Substitutions at the interface of a designed nanobody

The target was a DUF4177 domain-containing protein from Hymenobacter.

Target sequence, possibly a single domain of the protein: MSLLPPAQQRTAALSVLLAVGPLLAPAQSTPAKGYDFLTVTAIESSTKSLARLIITPAFQGKTEVQLEAPGGLSFDKNLAKIARNTELVNRQLTDLTAAGWELVQAYPFTYSPDFPTTRYLFRKARS

Starting nanobody, numbered sequentially along the chain: EVQLVESGGGLVQPGGSLRLSCAASGGSLSYPVMGWFRQAPGKEREFVAAIDRNDGDTAYADSVKGRFTISADNSKNTAYLQMNSLKPEDTAVYYCAKGIGMRFDDWGQGTLVTVSS

Computed backbone of the complex, before any changes:
């Protein structure tokens, strides 16, 4: 008992084919010589001596970027510090991508409950 | 565990001065604010002064502005309260506290300040 209109049958068949669209994500070829990797570790802390980006390996001569330490007496100043830290992170990510590094993953990393940490993993095809 | 040890309290005449010290040891490095509170007999504990040890910002209760000065020596992990022009109404037990923002989680045992003729 097939009472479906022919257009619906073709649309359904086309919809099934289009729903397999992730097959358009072909296996990515690994560069012949692999990748270099670089990690930016963002330590956001209320202690100034701990608050920083750590860049491993060094990028353009930098291994660290000092961050501000929110946690002081003024709510507005703490929000401003968080905003400036975000700008420093964004600048570092931008500089890396402009130099040909590709962001692979950003993930939280809890070294200590007092020191929330985010890692940004980058890769770059080796020549 | 943080330990906060106050010192410098005592008896002083009206118009006199005292300097309180609070030495901090152990505990979390995540608490950049040190402060002083006081409690007079029969009264609730009240805020006196605080300092952000990262950038030196300070805050004072209106009742002590211009008379009290909070400072810190980060190399000694110590905060100070310089109390000038003392009045009988400054008589209280003074507590050192440590925290983040205006939330204070760690407290000392207190030191008595008596301002009396």
């Amino acid at each position: 008992m097939s009472l479906l209109p022919p257009a619906q049958q073709r649309t359904a068949a086309l919809s099934v084919l289009l729903a397999v669209g992730p097959l358009l994500a072909p296996a990515q070829s690994t560069p012949a010589k692999g990748y270099d990797f670089l990690t930016v570790t963002a330590i956001e802390s209320s202690t100034k001596s701990l608050a920083r980006l750590i860049i491993t390996p060094a990028f353009q001569g930098k291994t660290e970027v000092q961050l501000e330490a929110p946690g002081g007496l003024s709510f507005d100043k703490n929000l401003a510090k968080i905003a400036r830290n975000t700008e420093l992170v964004n600048r570092q990510l931008t500089d890396l991508t402009a130099a040909g590094w590709e962001l692979v993953q950003a993930y939280p990393f809890t070294y200590s409950p007092d020191f929330p940490t985010t890692r940004y993993l980058f890769r770059k095809a080796r020549s | 565990e943080v330990q906060l040890v106050e010192s410098g309290g005592g008896l002083v005449q009206p118009g006199g001065s005292l300097r309180l010290s609070c030495a901090a040891s152990g505990g979390s490095l995540s608490y950049p604010v040190m402060g002083w509170f006081r409690q007079a007999p029969g009264k609730e504990r009240e805020f006196v002064a605080a300092i952000d040890r990262n950038d030196g910002d300070t805050a004072y209760a209106d009742s002590v502005k211009g008379r009290f000065t909070i400072s810190a020596d980060n190399s000694k992990n110590t905060a100070y309260l310089q109390m000038n022009s003392l009045k009988p109404e400054d008589t209280a037990v003074y507590y050192c506290a440590k925290g983040i923002g205006m939330r204070f989680d760690d407290w000392g045992q207190g030191t008595l300040v008596t301002v009396s003729s």

All structures and outcomes described here were computed from models of the binding interface, and none was measured.

The first mutant, N54Y with T58Y, came out behind the starting design in the prediction. In the nanobody's CDR2, Asn54 had hydrogen-bonded to the backbone of target Ser46 and Lys48 and rested against Lys48, while Thr58 only grazed target Leu73. The mutant could not be placed reliably, so the cost could not be assigned to either tyrosine. The starting design remained the current lead.

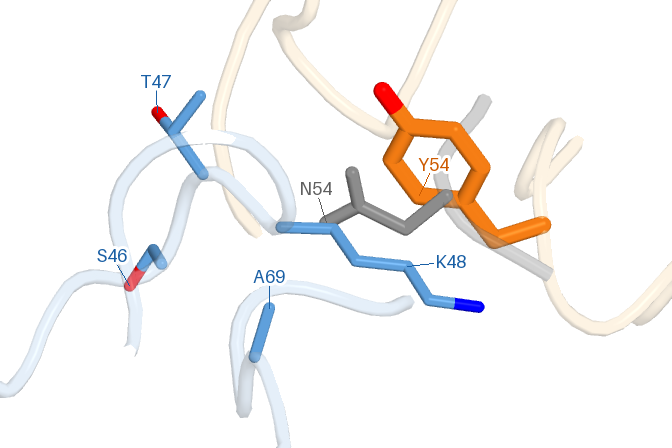
N54Y near target Ser46, Thr47, Lys48 and Ala69, with the old side chain gray, the new one orange and target residues blue. Here and below, any dashes link polar atoms that lie close in one sampled model; the text counts only contacts that most of the models share.

N54P with G101P fell far behind in the prediction, with no dependable binding pose. Gly101, in CDR3, had formed a backbone-to-backbone hydrogen bond with target Gly71. Proline lacks a backbone NH and restricts loop shape, so it may have disrupted this bond, the contacts of Asn54, or both.

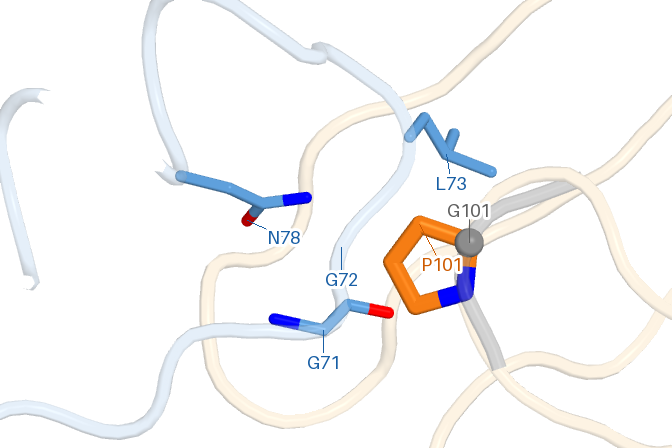
G101P laid onto the earlier design's pose, with target Gly71, Gly72, Leu73 and Asn78.

N54S on its own also came out far behind, and its placement on the target was uncertain. Serine is polar but shorter than asparagine, whose amide can both donate and accept hydrogen bonds. The result suggested that reaching the backbone of target Ser46 and Lys48 required more than polarity.

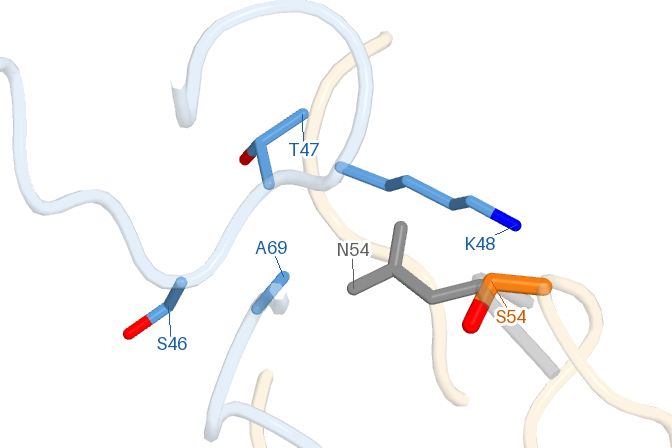
N54S beside target Ser46, Thr47, Lys48 and Ala69.

The mutant combining T58L and M102W came out ahead in the prediction. Met102, in CDR3, had scarcely reached target Leu73, whereas Trp102 packed against it and hydrogen-bonded to its backbone. Tryptophan suits such an exposed leucine because it offers a broad nonpolar face and a ring NH. Leu58 remained as peripheral as the threonine, making Trp102 the likelier contributor, although neither was tested alone. Binder Asp52 gained contact with Leu73 but lost its salt bridge to target Lys81, and Asn54 lost its hydrogen bond to Lys48. Both substitutions were carried into the new lead.

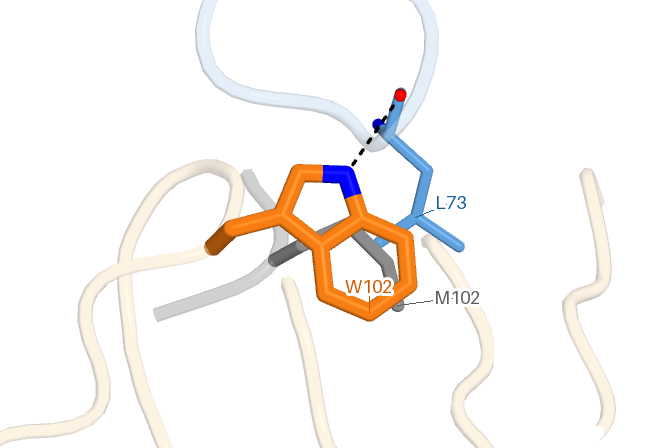
M102W next to target Leu73.

L29I with D52E came out behind the current lead. In CDR1, Ile29 kept the backbone hydrogen bond that Leu29 had made to target Thr47, and in CDR2, Glu52 lay against target Gly72 and Leu73 as the aspartate had. These unchanged contacts did not explain the setback.

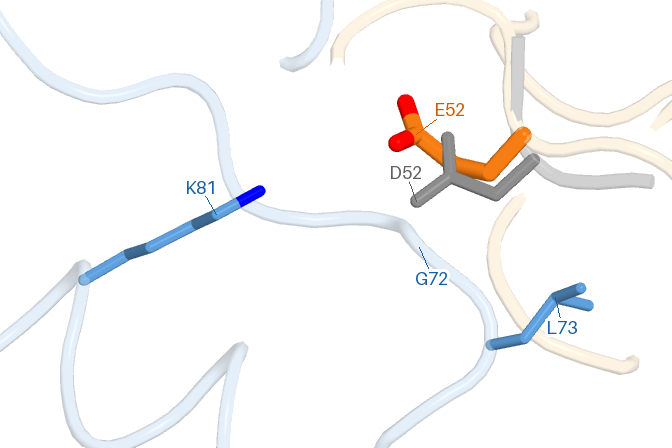
D52E with target Gly72, Leu73 and Lys81.

The prediction placed V33S with N54Q behind the lead. Val33, in CDR1, had packed against target Gly72 and Leu73, but the smaller, polar serine only brushed Gly71 and Leu73. Gln54 hydrogen-bonded to the backbone of target Lys48 in place of Ser46. Binder Pro32 also lost contact with Ser46, while Asp57 gained packing against target Lys77. Poorer coverage of the nonpolar patch or the longer amide could each have been responsible.

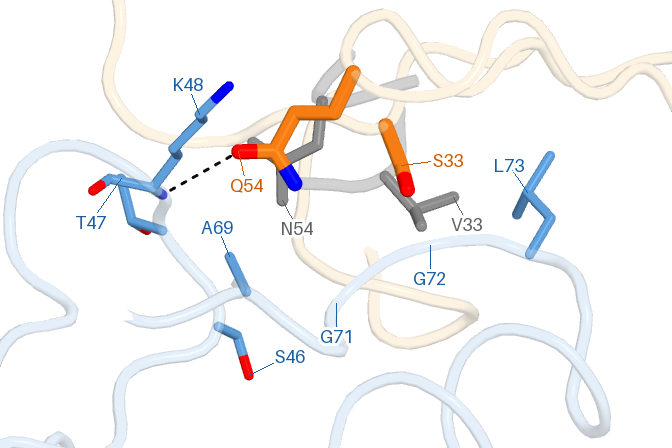
N54Q and V33S among target Ser46 to Lys48, Ala69 and Gly71 to Leu73.

A59K paired with G101R came out behind. Lys59 in CDR2 packed against target Leu73, which the alanine had hardly touched. Arg101 preserved the backbone bond to target Gly71, packed against that residue and added a hydrogen bond to the backbone of Pro70. Binder Asp52 and Asn54 recovered their bonds to Lys81 and Lys48, but Asp52 lost its packing on Leu73 and Ile100 its packing on Gly71. The added contacts brought no net gain, possibly because two new positive charges were unwelcome on a surface bearing several lysines.

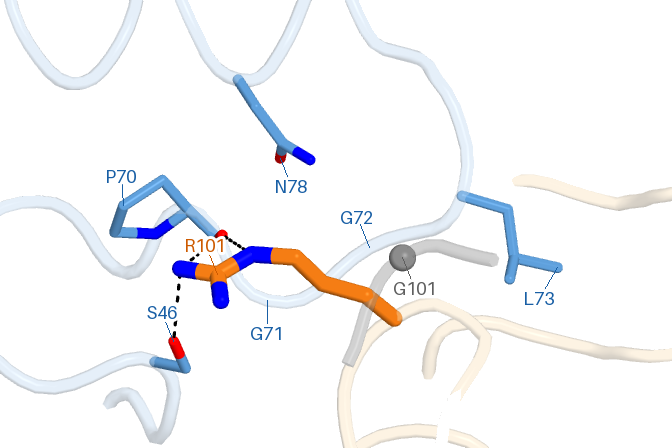
G101R with target Ser46, Pro70 to Leu73 and Asn78.

Combining S28G and D55G left the mutant far behind in the prediction, without a trustworthy pose. Ser28 in CDR1 had hydrogen-bonded to target Asp114, and Asp55 in CDR2 had formed a salt bridge with target Lys81. Glycine could supply neither side-chain interaction and may also have loosened both loops. The individual costs were not separated.

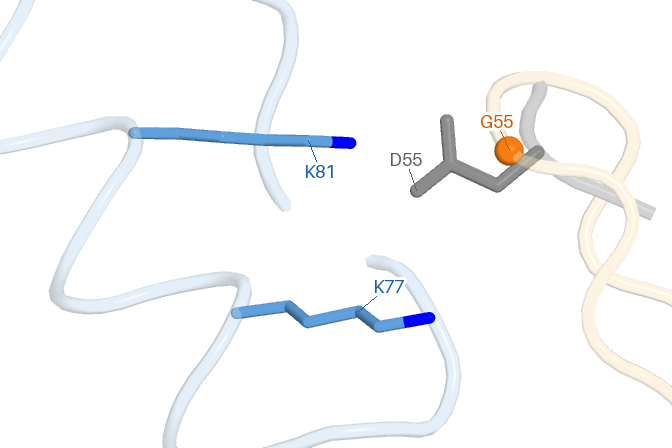
D55G near target Lys77 and Lys81.

S30R came out about level with the current lead. Arg30, in CDR1, retained the serine's backbone hydrogen bond to target Thr47 and added packing and a salt bridge with target Asp114. An exposed ion pair competes with water and restrains a flexible side chain, which may explain the lack of benefit. The lead was unchanged.

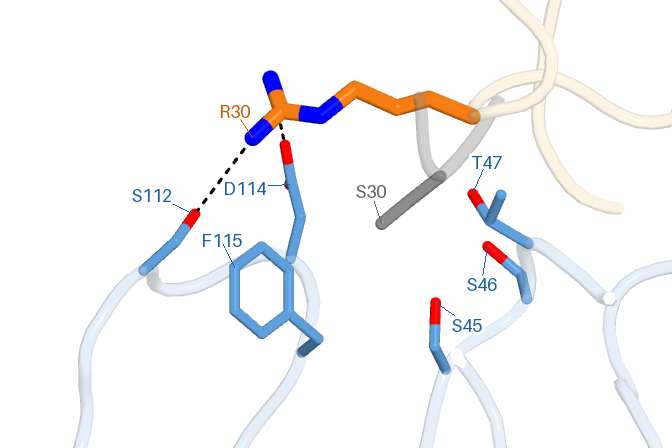
S30R with target Ser45 to Thr47, Ser112, Asp114 and Phe115.

S30R together with G101F came out ahead in the prediction. Phe101 kept the backbone bond to target Gly71 and laid its ring against Pro70, Gly71 and Asn78, covering surface that glycine could not reach. The backbone hydrogen bond of binder residue 30 moved from target Thr47 to Ser46. Since S30R alone had made little difference, the gain probably came from the uncharged ring, alone or in concert with the arginine. Both substitutions joined the lead.

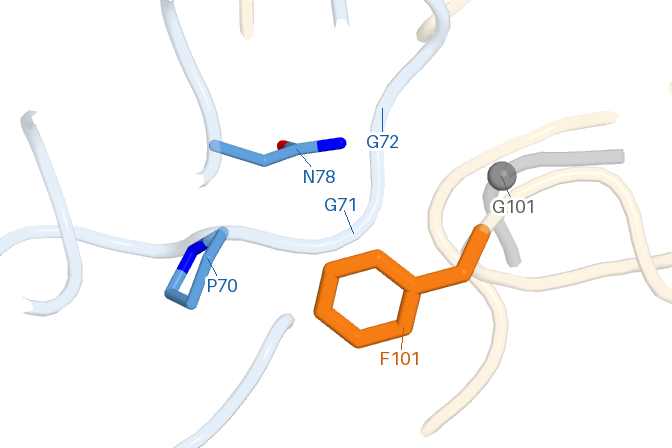
G101F with target Pro70, Gly71, Gly72 and Asn78.

With I51W, the design moved ahead in the prediction and became the current lead. Trp51 in CDR2 made only marginal contact with target Leu73, as the isoleucine had. The gains lay elsewhere: binder Asp52 and Asn54 formed hydrogen bonds to the backbone of target Leu73 and Ala69, respectively, and Arg30 packed against target Pro113. The larger side chain therefore seemed to act indirectly, perhaps by adjusting how CDR2 sat on the target.

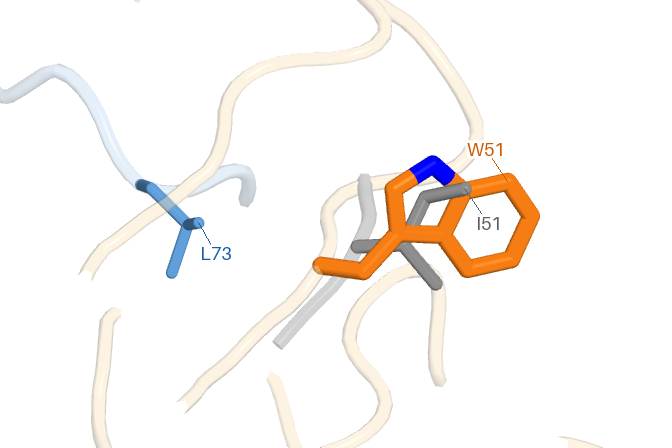
I51W and target Leu73.

D52L with D57L came out far behind, and no convincing pose emerged. In the lead, both CDR2 aspartates packed against target Leu73, but Asp52 also hydrogen-bonded to its backbone and Asp57 formed a salt bridge with target Lys77. Leucine side chains could make neither polar interaction, so a nonpolar neighbor on the target was apparently a poor guide to what these positions needed.

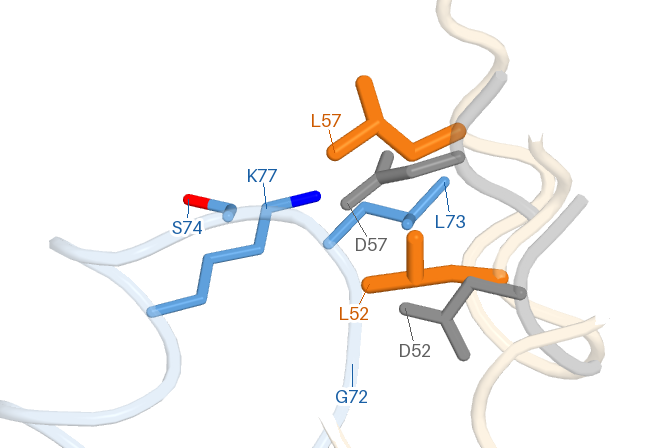
D57L and D52L laid onto the earlier design's pose, with target Gly72, Leu73, Ser74 and Lys77.

The mutant carrying L29A and I100N finished far behind in the prediction. Leu29 had packed against target Leu50 and Asp114 and made backbone hydrogen bonds to Ser46 and Thr47, of which alanine kept only the Thr47 bond. Asn100 in CDR3 still lay against target Gly71. Binder Phe101 shifted from Pro70 and Asn78 toward Leu73 and Phe75, Trp102 reached Gly71, and Arg30 left Pro113. Loss of the leucine's packing was a plausible cause, though a contribution from I100N could not be excluded.

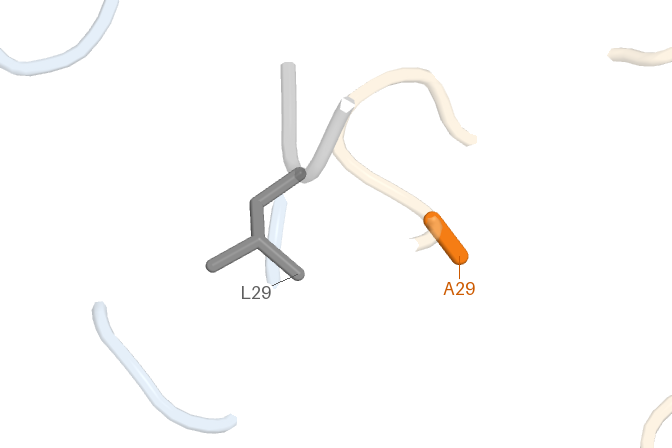
L29A with the old binder laid onto the new pose, where no target residue is close enough to be drawn.

D57N alone put the design far behind the lead. Asn57 still packed against target Leu73, but the salt bridge to Lys77 disappeared, and binder Asn54 lost its backbone hydrogen bond and packing with target Lys48. Because asparagine closely matches aspartate in size, this mutant pointed to the negative charge as the important feature, in agreement with the earlier double leucine mutant.

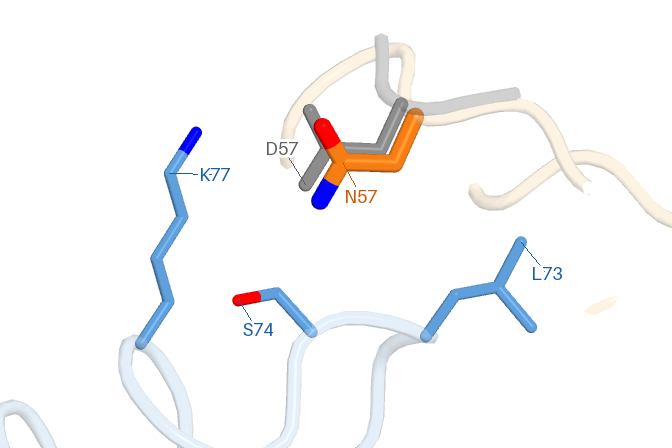
D57N with target Leu73, Ser74 and Lys77.

F101S came out roughly even in the prediction, and the lead kept its phenylalanine. Serine preserved the backbone bond to target Gly71 but gave up packing against Pro70, Gly71, Asn78 and Ile82. Binder Leu29, Arg30 and Asn54 also lost contacts with Leu50, Pro113 and Lys48, respectively, while Asn54 gained a hydrogen bond to the Pro70 backbone and Asp55 packed against Lys77. These gains may have compensated. Whatever the ring had contributed earlier, it appeared dispensable in this background.

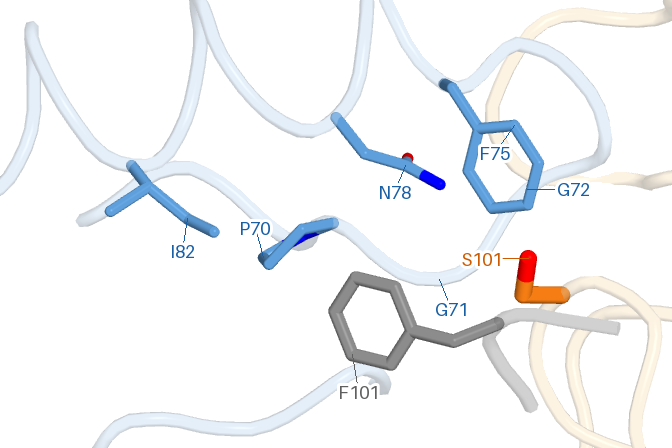
F101S with target Pro70 to Gly72, Phe75, Asn78 and Ile82.

Y31F with N54I came out behind. Tyr31 in CDR1 had only skimmed target Ser46, and phenylalanine made no consistent contact. Ile54 traded the asparagine's hydrogen bonds to target Ser46, Lys48 and Ala69 for packing against Gly71. Binder Leu29 also lost contact with Leu50, and Arg30 with Ser46 and Pro113. The missing amide was the more evident explanation, since a hydrocarbon side chain cannot satisfy exposed backbone groups.

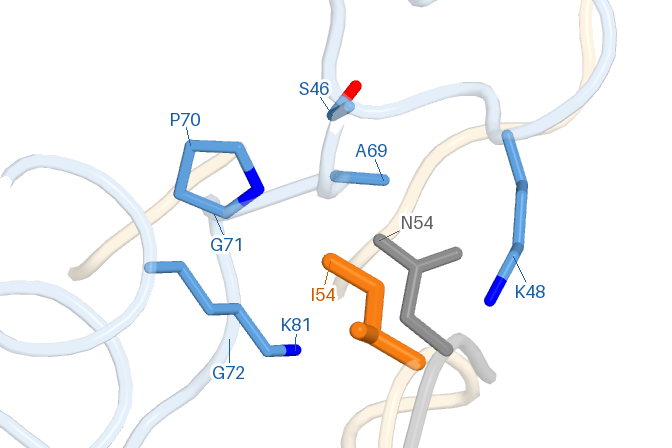
N54I with target Ser46, Lys48, Ala69 to Gly72 and Lys81.

L29F with Y31W also trailed the lead in the prediction. Phe29 lost the leucine's backbone bonds and its packing against target Leu50 and Asp114, leaving slight contact with Thr47, while Trp31 found no stable partner. Binder Arg30 left Pro113 and Asn54 lost packing on Lys48. Phe101 moved from Pro70 toward Leu73 and Phe75, and Asp55 gained contact with Lys77. The larger rings may have unseated CDR1.

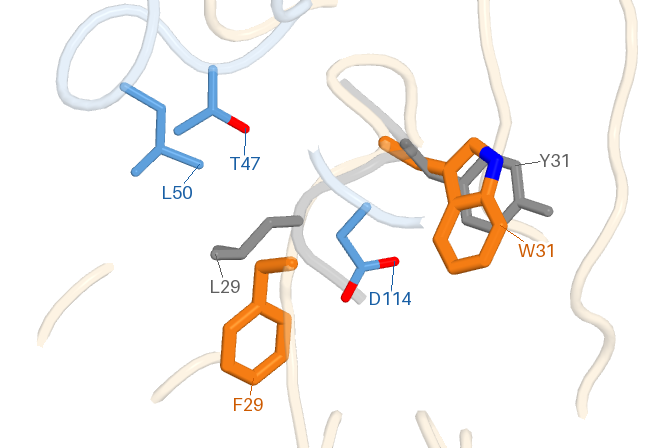
L29F and Y31W with target Thr47, Leu50 and Asp114.

The best design overall carried S30R, I51W, T58L, G101F and M102W. It came out far ahead of the starting nanobody in the prediction, although its modelled interface was only moderately certain.

Final sequence: EVQLVESGGGLVQPGGSLRLSCAASGGSLRYPVMGWFRQAPGKEREFVAAWDRNDGDLAYADSVKGRFTISADNSKNTAYLQMNSLKPEDTAVYYCAKGIFWRFDDWGQGTLVTVSS

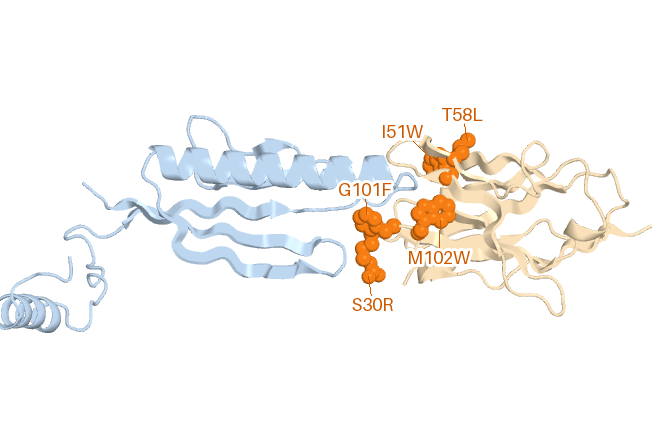
The final complex, with the target pale blue, the binder pale orange and the side chains that differ from the start as orange spheres.

The predictions favored a binder that covered the target's Pro70 to Phe75 stretch while pairing with its exposed backbone. Binder Val33 and Trp102 supplied nonpolar surface around Leu73, and both Trp102 and Asp52 hydrogen-bonded to its backbone. Position 101 accepted phenylalanine or serine, each preserving the backbone bond to Gly71. In CDR2, the preferred arrangement had a negative charge at position 57 facing target Lys77, probably another at 55 facing Lys81, asparagine at 54 against the backbone of Ser46, Lys48 and Ala69, and tryptophan at 51 in an apparently supporting role. In CDR1, leucine was favored at 29, near target Leu50 and Asp114, while arginine at 30 gave no clear benefit alone.

The changes the predictions most clearly disfavored were neutralizing Asp57 and shortening Asn54 to serine, and every mutant that replaced Asn54 came out behind. Evidence from paired substitutions also argued, less directly, against prolines at 54 and 101, glycines at 28 and 55, added positive charge at 59 and 101, and replacing Leu29 or Asp52.